Interviewer: An aspartate in a target loop is met by both chains of this antibody Fv. What are the molecules?

The target, a YlxR domain-containing protein from Humidesulfovibrio mexicanus: MTTAELATGPVRMCCICRQRRAKAELLRHVRAATGEGFVPDPRGIMPGRGLYVCDQGECRERFLRYGDRRKKR

The starting binder: VH: QVQLVQSGAEVKKPGSSVKVSCKASGGNFSLYVISWVRQAPGQGLEWMGGIYSALGKINYAQKFQGRVTITADESTSTAYMELSSLRSEDTAVYYCARGLLRFKGGQLFTAGELYIWGQGTTVTVSS VL: QSALTQPASVSASPGQSITISCTGTSSDIGRFNYVSWYQQHPGKAPKLLIFDVSKRASGVSHRFSGSKSGNTASLTISGLQAEDEADYYCSSATSSNQLVFGTGTKVTVL

Modelled complex:
């Protein structure tokens, strides 16, 4: 463990509410192989561009609907 | 909007099994937690378990471990709860409800808030 | 795991405020902000009122509010109305990834 991690640890932004949080408090998602929607990647090992969502219920619900926004909404 | 429609009432004999279905409309079914909650006549709510099919994550209440099986069919957007070795005290209304996978400190939880509830399925266990 | 403890019943007159307690442990209410409250009218499925301790679900009156302190969560109903007569349940996640409900509280409007 390096001293660089003692201050804050890694930080990411929730793609819904835009608030910065510790990475451990966010769930990474990647685009589904079908191109429709997202799948969670809790281990952070899936290839592709990741989106991070915080654990607030509103953010989680809105994120799931975000993946379907190729239609009028 | 999103609706959960459950299968109809059942009358079962002690020692048999019951399988209740819960069909979801709207949204990406596999990305929501479908939970099962029962309520015996005049009693409170009792969580039985839940499934998050996108990750194959199933979680059973300790009380029901070994007697309950929760499954999902993503192609029909339907979750199922099967309770075996039925007894008279299993007489209850069985609800399915939709929630979200929660995440804290690296741990996944299927035990979040339940936004949408099915209409309930009455199961009566009598000889 | 034990059910969260709620008073069996609470009553008050229209226009008054009531508070329903929900007591758990340091492994559930004391550990997570995954506290929810549900309203259930006779013969109906439960309806989510409050989630994440204090957030109102869509369409829920501002007369309902939630809070917690330590291992106890609280639901407050202000300006009590006849339609608030129902059963109320709290719930919480536990550290063992269980969902636990409270014992339920019957609210009577006098």
């Amino acid at each position: 463990m390096t001293t660089a991690e003692l201050a804050t640890g890694p930080v990411r932004m929730c793609c819904i509410c835009r608030q910065r949080r510790a990475k451990a408090e966010l769930l990474r998602h990647v685009r589904a192989a079908t191109g429709e929607g997202f799948v969670p990647d809790p281990r952070g090992i899936m290839p592709g561009r990741g989106l991070y969502v915080c654990d607030q219920g509103e953010c989680r619900e809105r994120f799931l609907r975000y993946g379907d926004r190729r239609k009028k909404r | 909007q999103v609706q959960l429609v459950q299968s109809g009432a059942e009358v079962k004999k002690p020692g048999s099994s019951v399988k209740v279905s819960c069909k979801a409309s709207g949204g990406n079914f596999s990305l929501y937690v479908i939970s099962w909650v029962r309520q015996a006549p005049g009693q409170g709510l009792e969580w039985m378990g839940g499934i998050y099919s996108a990750l194959g994550k199933i979680n059973y209440a300790q009380k029901f471990q070994g007697r309950v099986t929760i499954t999902a069919d993503e192609s029909t957007s339907t979750a199922y709860m099967e309770l075996s070795s039925l007894r008279s005290e299993d007489t209850a209304v069985y609800y399915c409800a939709r929630g979200l996978l929660r995440f804290k400190g690296g741990q996944l939880f299927t035990a979040g808030e339940l936004y949408i509830w099915g209409q309930g399925t009455t199961v009566t266990v009598s000889s | 795991q034990s059910a969260l403890t709620q008073p069996a019943s609470v009553s008050a007159s229209p226009g008054q405020s009531i508070t329903i307690s929900c007591t758990g442990t340091s492994s559930d209410i004391g550990r997570f902000n995954y506290v929810s409250w549900y309203q259930q009218h006779p013969g109906k499925a439960p309806k989510l009122l409050i989630f994440d301790v204090s957030k109102r679900a869509s369409g829920v009156s501002h007369r309902f509010s939630g809070s917690k302190s330590g291992n106890t969560a609280s639901l407050t109903i202000s300006g009590l109305q006849a339609e608030d007569e129902a059963d109320y349940y709290c719930s919480s996640a536990t550290s063992s990834n269980q969902l636990v409900f409270g014992t339920g509280t019957k609210v009577t409007v006098l």

Designer: That is the target's Asp55, contacted by heavy Arg102, heavy Phe103 and light Tyr34. Numbering runs sequentially along each chain. All structures and outcomes here are model predictions, plausible but unverified by measurement.

Interviewer: Take heavy L55I+R102F. Heavy Leu55 rests on the target's Pro40 and Pro42, while heavy Arg102 salt-bridges to Asp55 and hydrogen-bonds to its backbone. Would the mutant hold on more firmly?

Designer: No, far less firmly, the model predicts. It finds no reliable binding arrangement. Phenylalanine cannot replace arginine's polar bonds, a likely cost, though the isoleucine may share the blame.

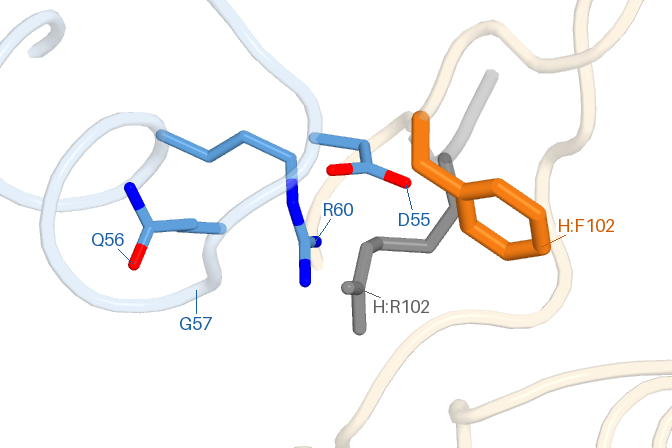
Heavy R102F near target Asp55 and Arg60, with the old side chain gray, the new one orange and target residues blue. These views use one predicted model apiece and draw its polar contacts as dashes; the text goes by what most predictions agree on, which may be fewer bonds.

Interviewer: Heavy Leu100 lies against the target's Arg60 and Glu61. What's the binding outcome of L100A?

Designer: No meaningful shift is predicted. Alanine only grazes Arg60, and the binder repositions. Light Asp52 gains a salt bridge to the target's Arg60, while heavy Lys104 loses one to Glu25. Gains and losses may cancel. The starting sequence remains the working design.

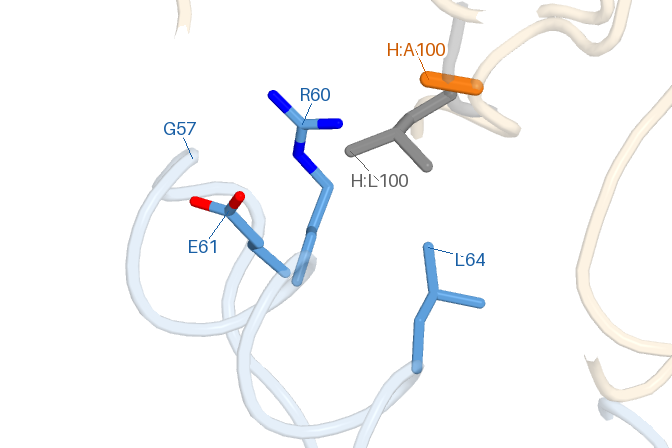
Heavy L100A with target Arg60, Glu61 and Leu64.

Interviewer: Heavy Phe103 covers the target's Glu25, Leu26 and Leu27, and its backbone hydrogen-bonds to Asp55. After F103M, does the binder attach better?

Designer: No, it is predicted to attach less well. Methionine reaches the target's Leu26, Leu27 and Pro42, but the Glu25 contact and backbone bond disappear. A flexible chain probably seats this loop less securely than a ring.

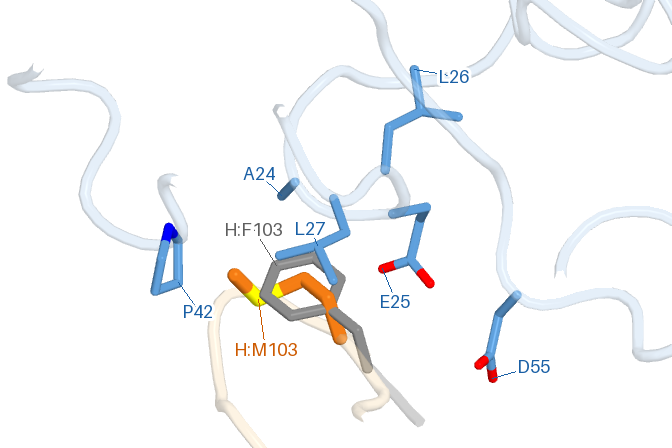
Heavy F103M with target Glu25, Leu26, Leu27 and Pro42.

Interviewer: Heavy R102Y+F103Y replaces both of those Asp55 partners. True or false: it would outperform the working design.

Designer: False, it is expected to underperform badly, with no dependable placement on the target. Losing the salt bridge could hurt, as could a hydroxyl beside the target's leucines. This mutant cannot separate the two.

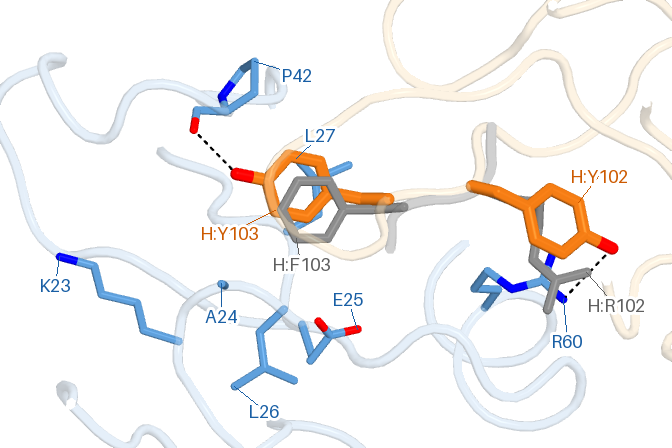
Heavy R102Y+F103Y with target Glu25, Leu26, Leu27 and Arg60.

Interviewer: Heavy Leu108 sits on the target's Pro42. Would L108W give a firmer hold?

Designer: No, a looser one is predicted. The model cannot place the complex with confidence, so crowding by the bulky tryptophan is only a guess.

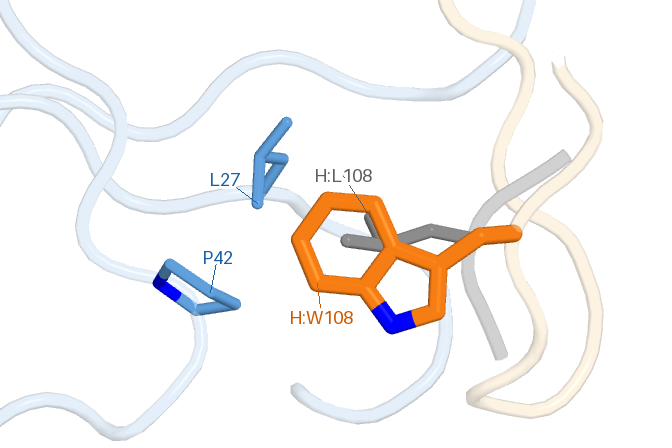
Heavy L108W with target Leu27 and Pro42.

Interviewer: Heavy Tyr32 touches the target's Leu64, and heavy Arg102 still pairs with Asp55. What comes of Y32Q+R102H?

Designer: No real change in predicted binding, so neither is kept. Glutamine still touches the target's Leu64, and histidine hydrogen-bonds to Asp55 while lying against it and Arg60. Unlike the mutants with phenylalanine or tyrosine there, this one retains a modelled bond from heavy 102 to Asp55. A suitable hydrogen bond may be enough, though each of these mutants carries a second mutation.

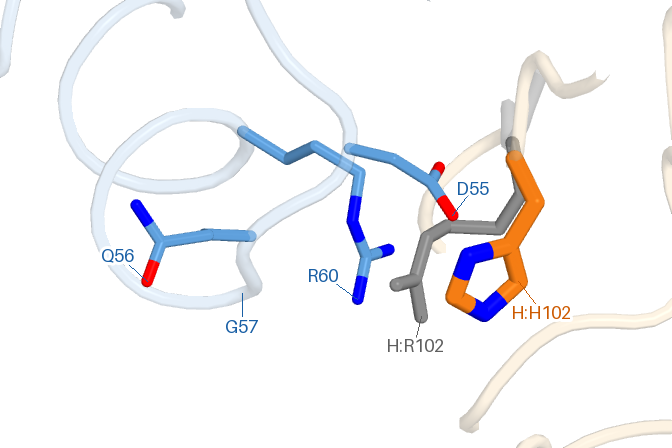
Heavy R102H with target Asp55 and Arg60.

Interviewer: Heavy Tyr52 leans on the target's Pro40. Does the binder attach better after Y52F?

Designer: Yes, better in the prediction, and this becomes the working design. The ring stays on Pro40, while heavy Leu31 moves from the target's Leu64 to Phe38. The hydroxyl had no hydrogen bond to the target, so a purely nonpolar side chain probably suits the proline better.

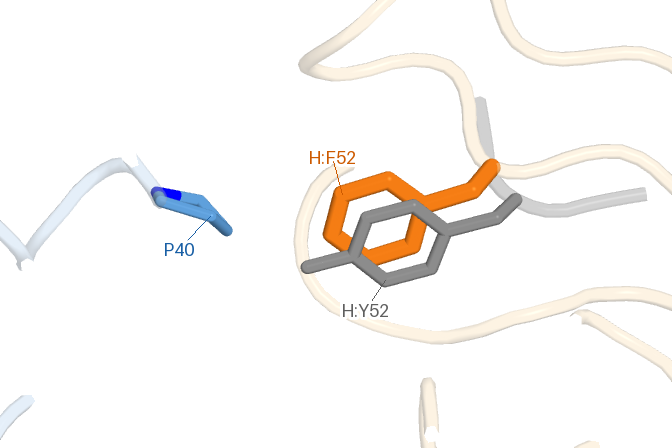
Heavy Y52F with target Pro40.

Interviewer: True or false: heavy L55A, shortening the leucine on the target's Pro40 and Pro42, would beat the working design.

Designer: False, it is predicted to fall short. Alanine makes no lasting contact with the target, presumably because it cannot reach the prolines. A new backbone bond from heavy Asn28 to the target's Asp68 apparently doesn't compensate.

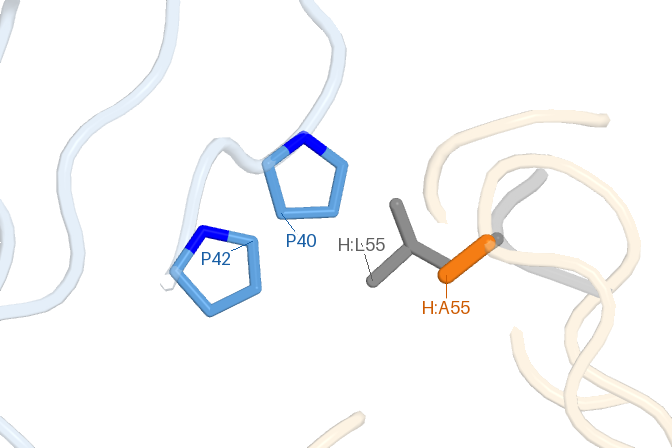
Heavy L55A with target Pro40 and Pro42.

Interviewer: Heavy Leu101 hydrogen-bonds through its backbone to the target's Arg60. With L101D, would the grip be firmer?

Designer: No, the computed grip is weaker. The backbone bond survives, but no salt bridge to Arg60 appears. The carboxylate probably pays for shedding water near the target's nonpolar Leu27 and Pro40. An opposite charge nearby doesn't guarantee a pairing.

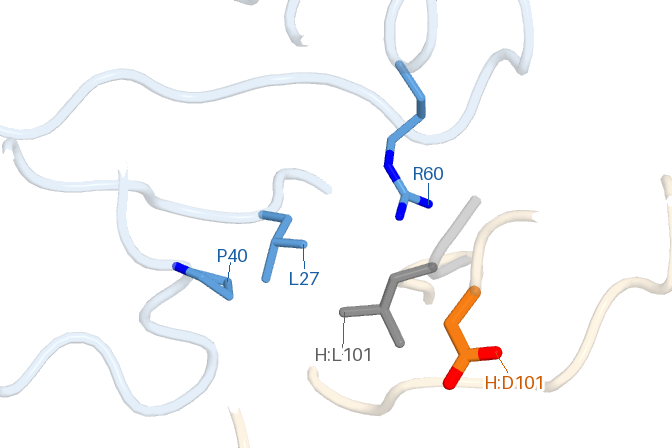
Heavy L101D with target Leu27, Pro40 and Arg60.

Interviewer: Heavy Phe52 now rests on the target's Pro40. What's the outcome of F52L?

Designer: Predicted binding hardly moves, and phenylalanine stays. Leucine only brushes Pro40, while heavy Leu100 picks up the target's Gly57. Nonpolar character may matter more here than the ring itself.

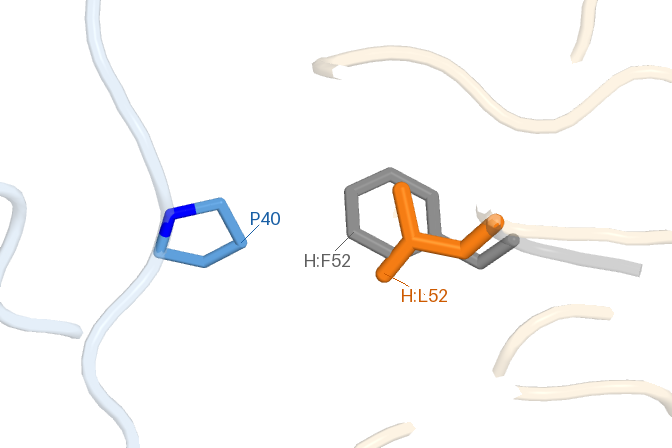
Heavy F52L with target Pro40.

Interviewer: In the working design, heavy Phe103 spans the target's Glu25, Leu26, Leu27, Cys54, Asp55 and Arg60. Is attachment better after F103V?

Designer: No, it is modelled as poorer. Valine keeps the backbone bond to Asp55 but packs only against Leu26. So that bond alone seems insufficient, and with methionine also falling short, the broad ring looks important.

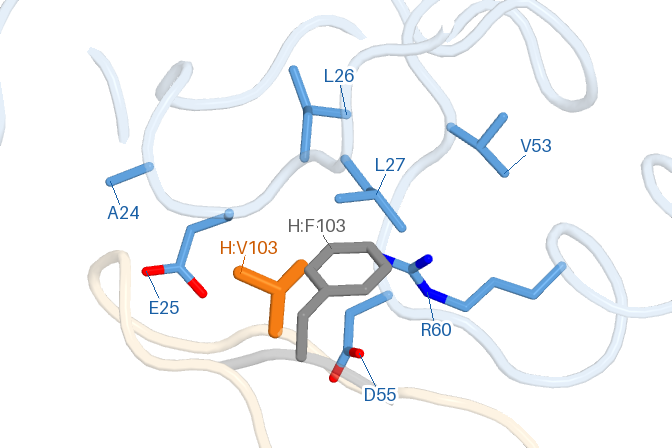
Heavy F103V with target Leu26, Leu27, Asp55 and Arg60.

Interviewer: Heavy Tyr32 now touches the target's Leu64 and hydrogen-bonds to Asp68, and heavy Leu100 meets Arg60 and Glu61. True or false: Y32L+L100Q would come out ahead.

Designer: False, the prediction puts it behind. The new leucine skims the target's Leu64 and cannot bond to Asp68, while glutamine retains only Arg60. Since alanine was tolerated at heavy 100, the lost tyrosine is a suspect, but neither mutation is isolated.

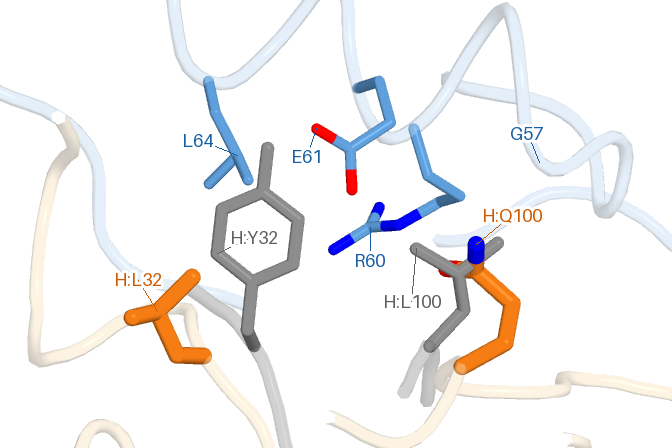
Heavy Y32L+L100Q with target Arg60, Glu61 and Leu64, the old binder overlaid on the new pose.

Interviewer: Heavy Lys57 has no persistent target contact, and heavy Tyr115 just grazes the target's Gly57 and Glu61. Would K57L+Y115R hold on more firmly?

Designer: Yes, more firmly by the model's estimate, and both enter the working design. Arginine salt-bridges to the target's Glu61 and hydrogen-bonds to the Gly57 backbone, while leucine stays out of contact. The charge pair is the likelier explanation, although an indirect effect of the leucine is possible.

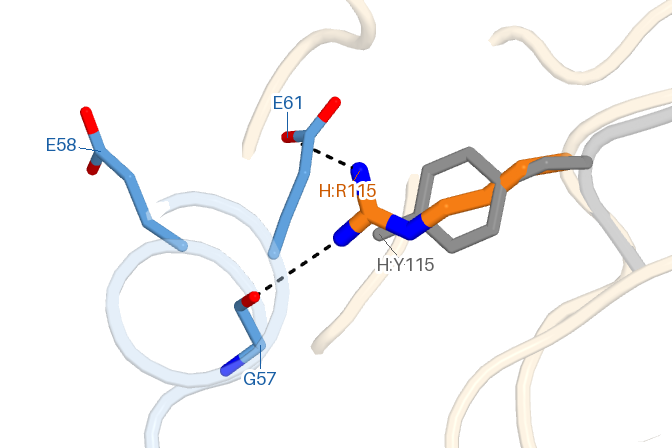
Heavy Y115R with target Gly57, Glu58 and Glu61.

Interviewer: Heavy Thr110 makes no regular contact, and heavy Glu113 brushes the target's Gly57. What does T110I+E113H do to binding?

Designer: An improvement is predicted, and both are carried forward. Histidine hydrogen-bonds to the target's Glu61, and isoleucine remains off the interface. Heavy Asn28 and Tyr32 gain bonds to the target's Asp68, though heavy Arg115 loses its bond to Gly57. Replacing an acid near Glu61 with a hydrogen-bond donor plausibly helps, but the credit can't be divided.

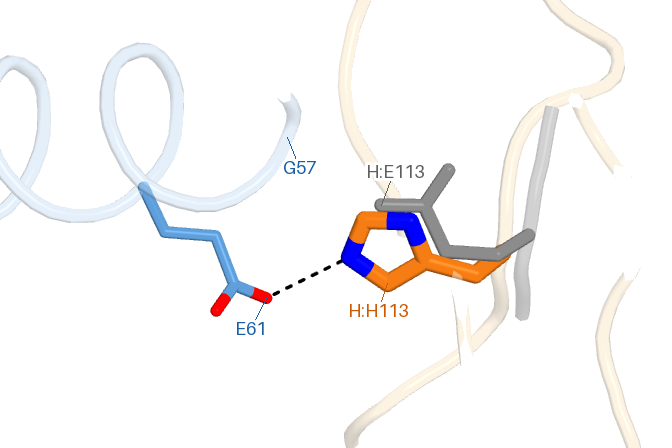
Heavy E113H with target Gly57 and Glu61.

Interviewer: Light Asp52 hydrogen-bonds to the backbone of the target's Gly57. Does light D52H attach better?

Designer: No, predicted attachment is far worse. Histidine loses that bond and hardly reaches the target's Asp55 and Gln56. Farther away, heavy Asn28 loses its backbone bond to the target's Asp68. Gly57 begins a helix, where exposed backbone NH groups welcome a carboxylate, so the aspartate probably anchors the binder there.

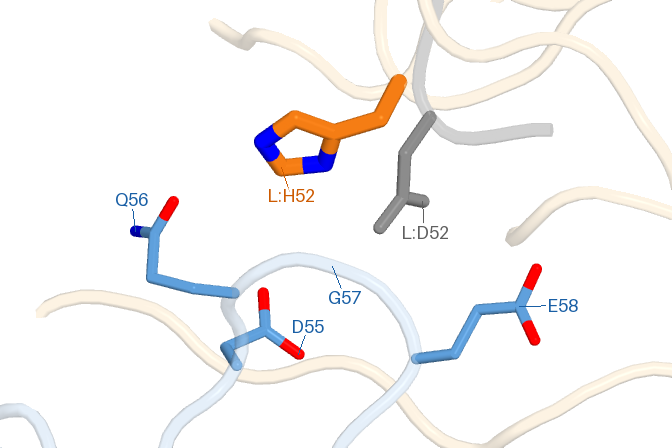
Light D52H with target Asp55, Gln56 and Gly57.

Interviewer: Heavy Leu100 now contacts the target's Arg60, Glu61 and Leu64. True or false: L100Y would outperform the working design.

Designer: True, according to the prediction, and it becomes the working design. Tyrosine lies against the target's Arg60 and Glu61, and heavy His113 gains contact with Gly57. A flat ring may cover those long side chains better, which would fit alanine and leucine performing alike earlier. The contacts alone don't clearly explain the gain.

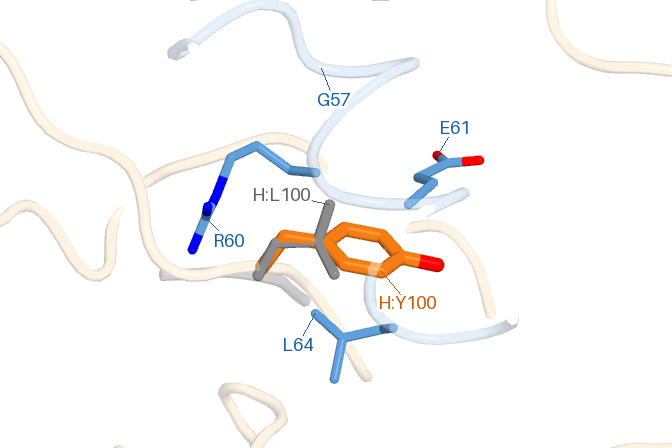
Heavy L100Y with target Arg60, Glu61 and Leu64.

Interviewer: Consider heavy Y100K + light F51N. That tyrosine covers the target's Arg60 and Glu61, and light Phe51 covers Gly57 and Glu58. Would the hold be firmer?

Designer: No, less firm in the model. Lysine salt-bridges to the target's Glu61 and bonds to the Gly57 backbone, but asparagine falls out of contact. The binder shifts, and heavy Asn28 lets go of the target's Asp68. The new bonds apparently don't repay the loss of the rings, though either mutation could be responsible.

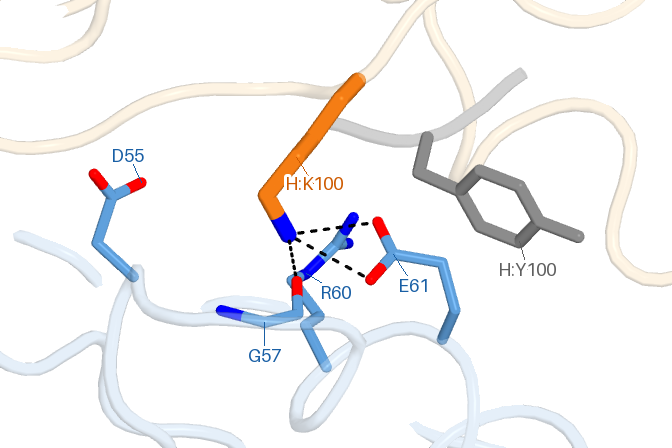
Heavy Y100K with target Gly57, Arg60 and Glu61.

Interviewer: Light Tyr34 lies against the target's Asp55 and hydrogen-bonds to it. What's the outcome of Y34H?

Designer: No appreciable shift is predicted, so tyrosine stays. Histidine keeps the hydrogen bond without the packing, suggesting that the bond is what matters.

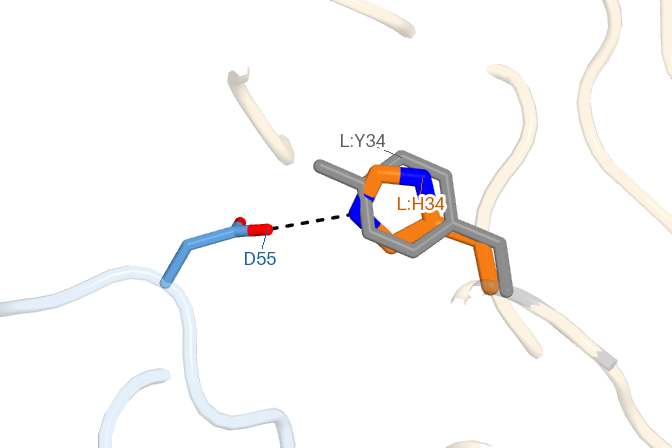
Light Y34H with target Asp55.

Interviewer: Which design is best overall?

Designer: The one with heavy Y52F+K57L+L100Y+T110I+E113H+Y115R and an unchanged light chain. It is predicted to bind far better than the start, with a confidently modelled interface.

Its sequence: VH: QVQLVQSGAEVKKPGSSVKVSCKASGGNFSLYVISWVRQAPGQGLEWMGGIFSALGLINYAQKFQGRVTITADESTSTAYMELSSLRSEDTAVYYCARGYLRFKGGQLFIAGHLRIWGQGTTVTVSS VL: QSALTQPASVSASPGQSITISCTGTSSDIGRFNYVSWYQQHPGKAPKLLIFDVSKRASGVSHRFSGSKSGNTASLTISGLQAEDEADYYCSSATSSNQLVFGTGTKVTVL

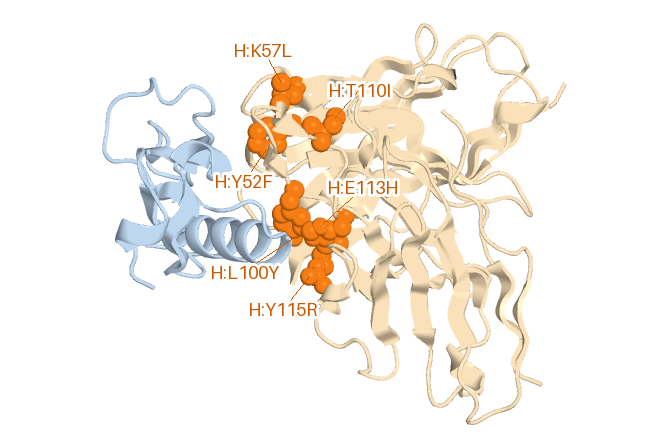
The final complex, with the target pale blue, the binder pale orange and side chains that differ from the start as orange spheres.

Interviewer: So what does this target want from a binder?

Designer: The predictions favor hydrogen-bond donors around the target's Asp55, namely arginine at heavy 102, where histidine may also serve, and tyrosine or histidine at light 34. They favor aspartate at light 52 for the target's Gly57 backbone and, less certainly, heavy His113 and Arg115 facing Glu61.

Nonpolar packing supplies much of the rest. Heavy Phe103 covers the target's Leu26 and Leu27, heavy Tyr100 covers Arg60 and Glu61, and heavy Phe52, Leu55, Leu101 and Leu108 meet the prolines. Heavy Asn28 and Tyr32 add bonds to the target's Asp68.

They disfavor shrinking heavy Leu55, replacing the heavy Phe103 ring, putting an acid at heavy 101 or tryptophan at heavy 108, and above all giving up the polar bonds of light Asp52 or, probably, heavy 102.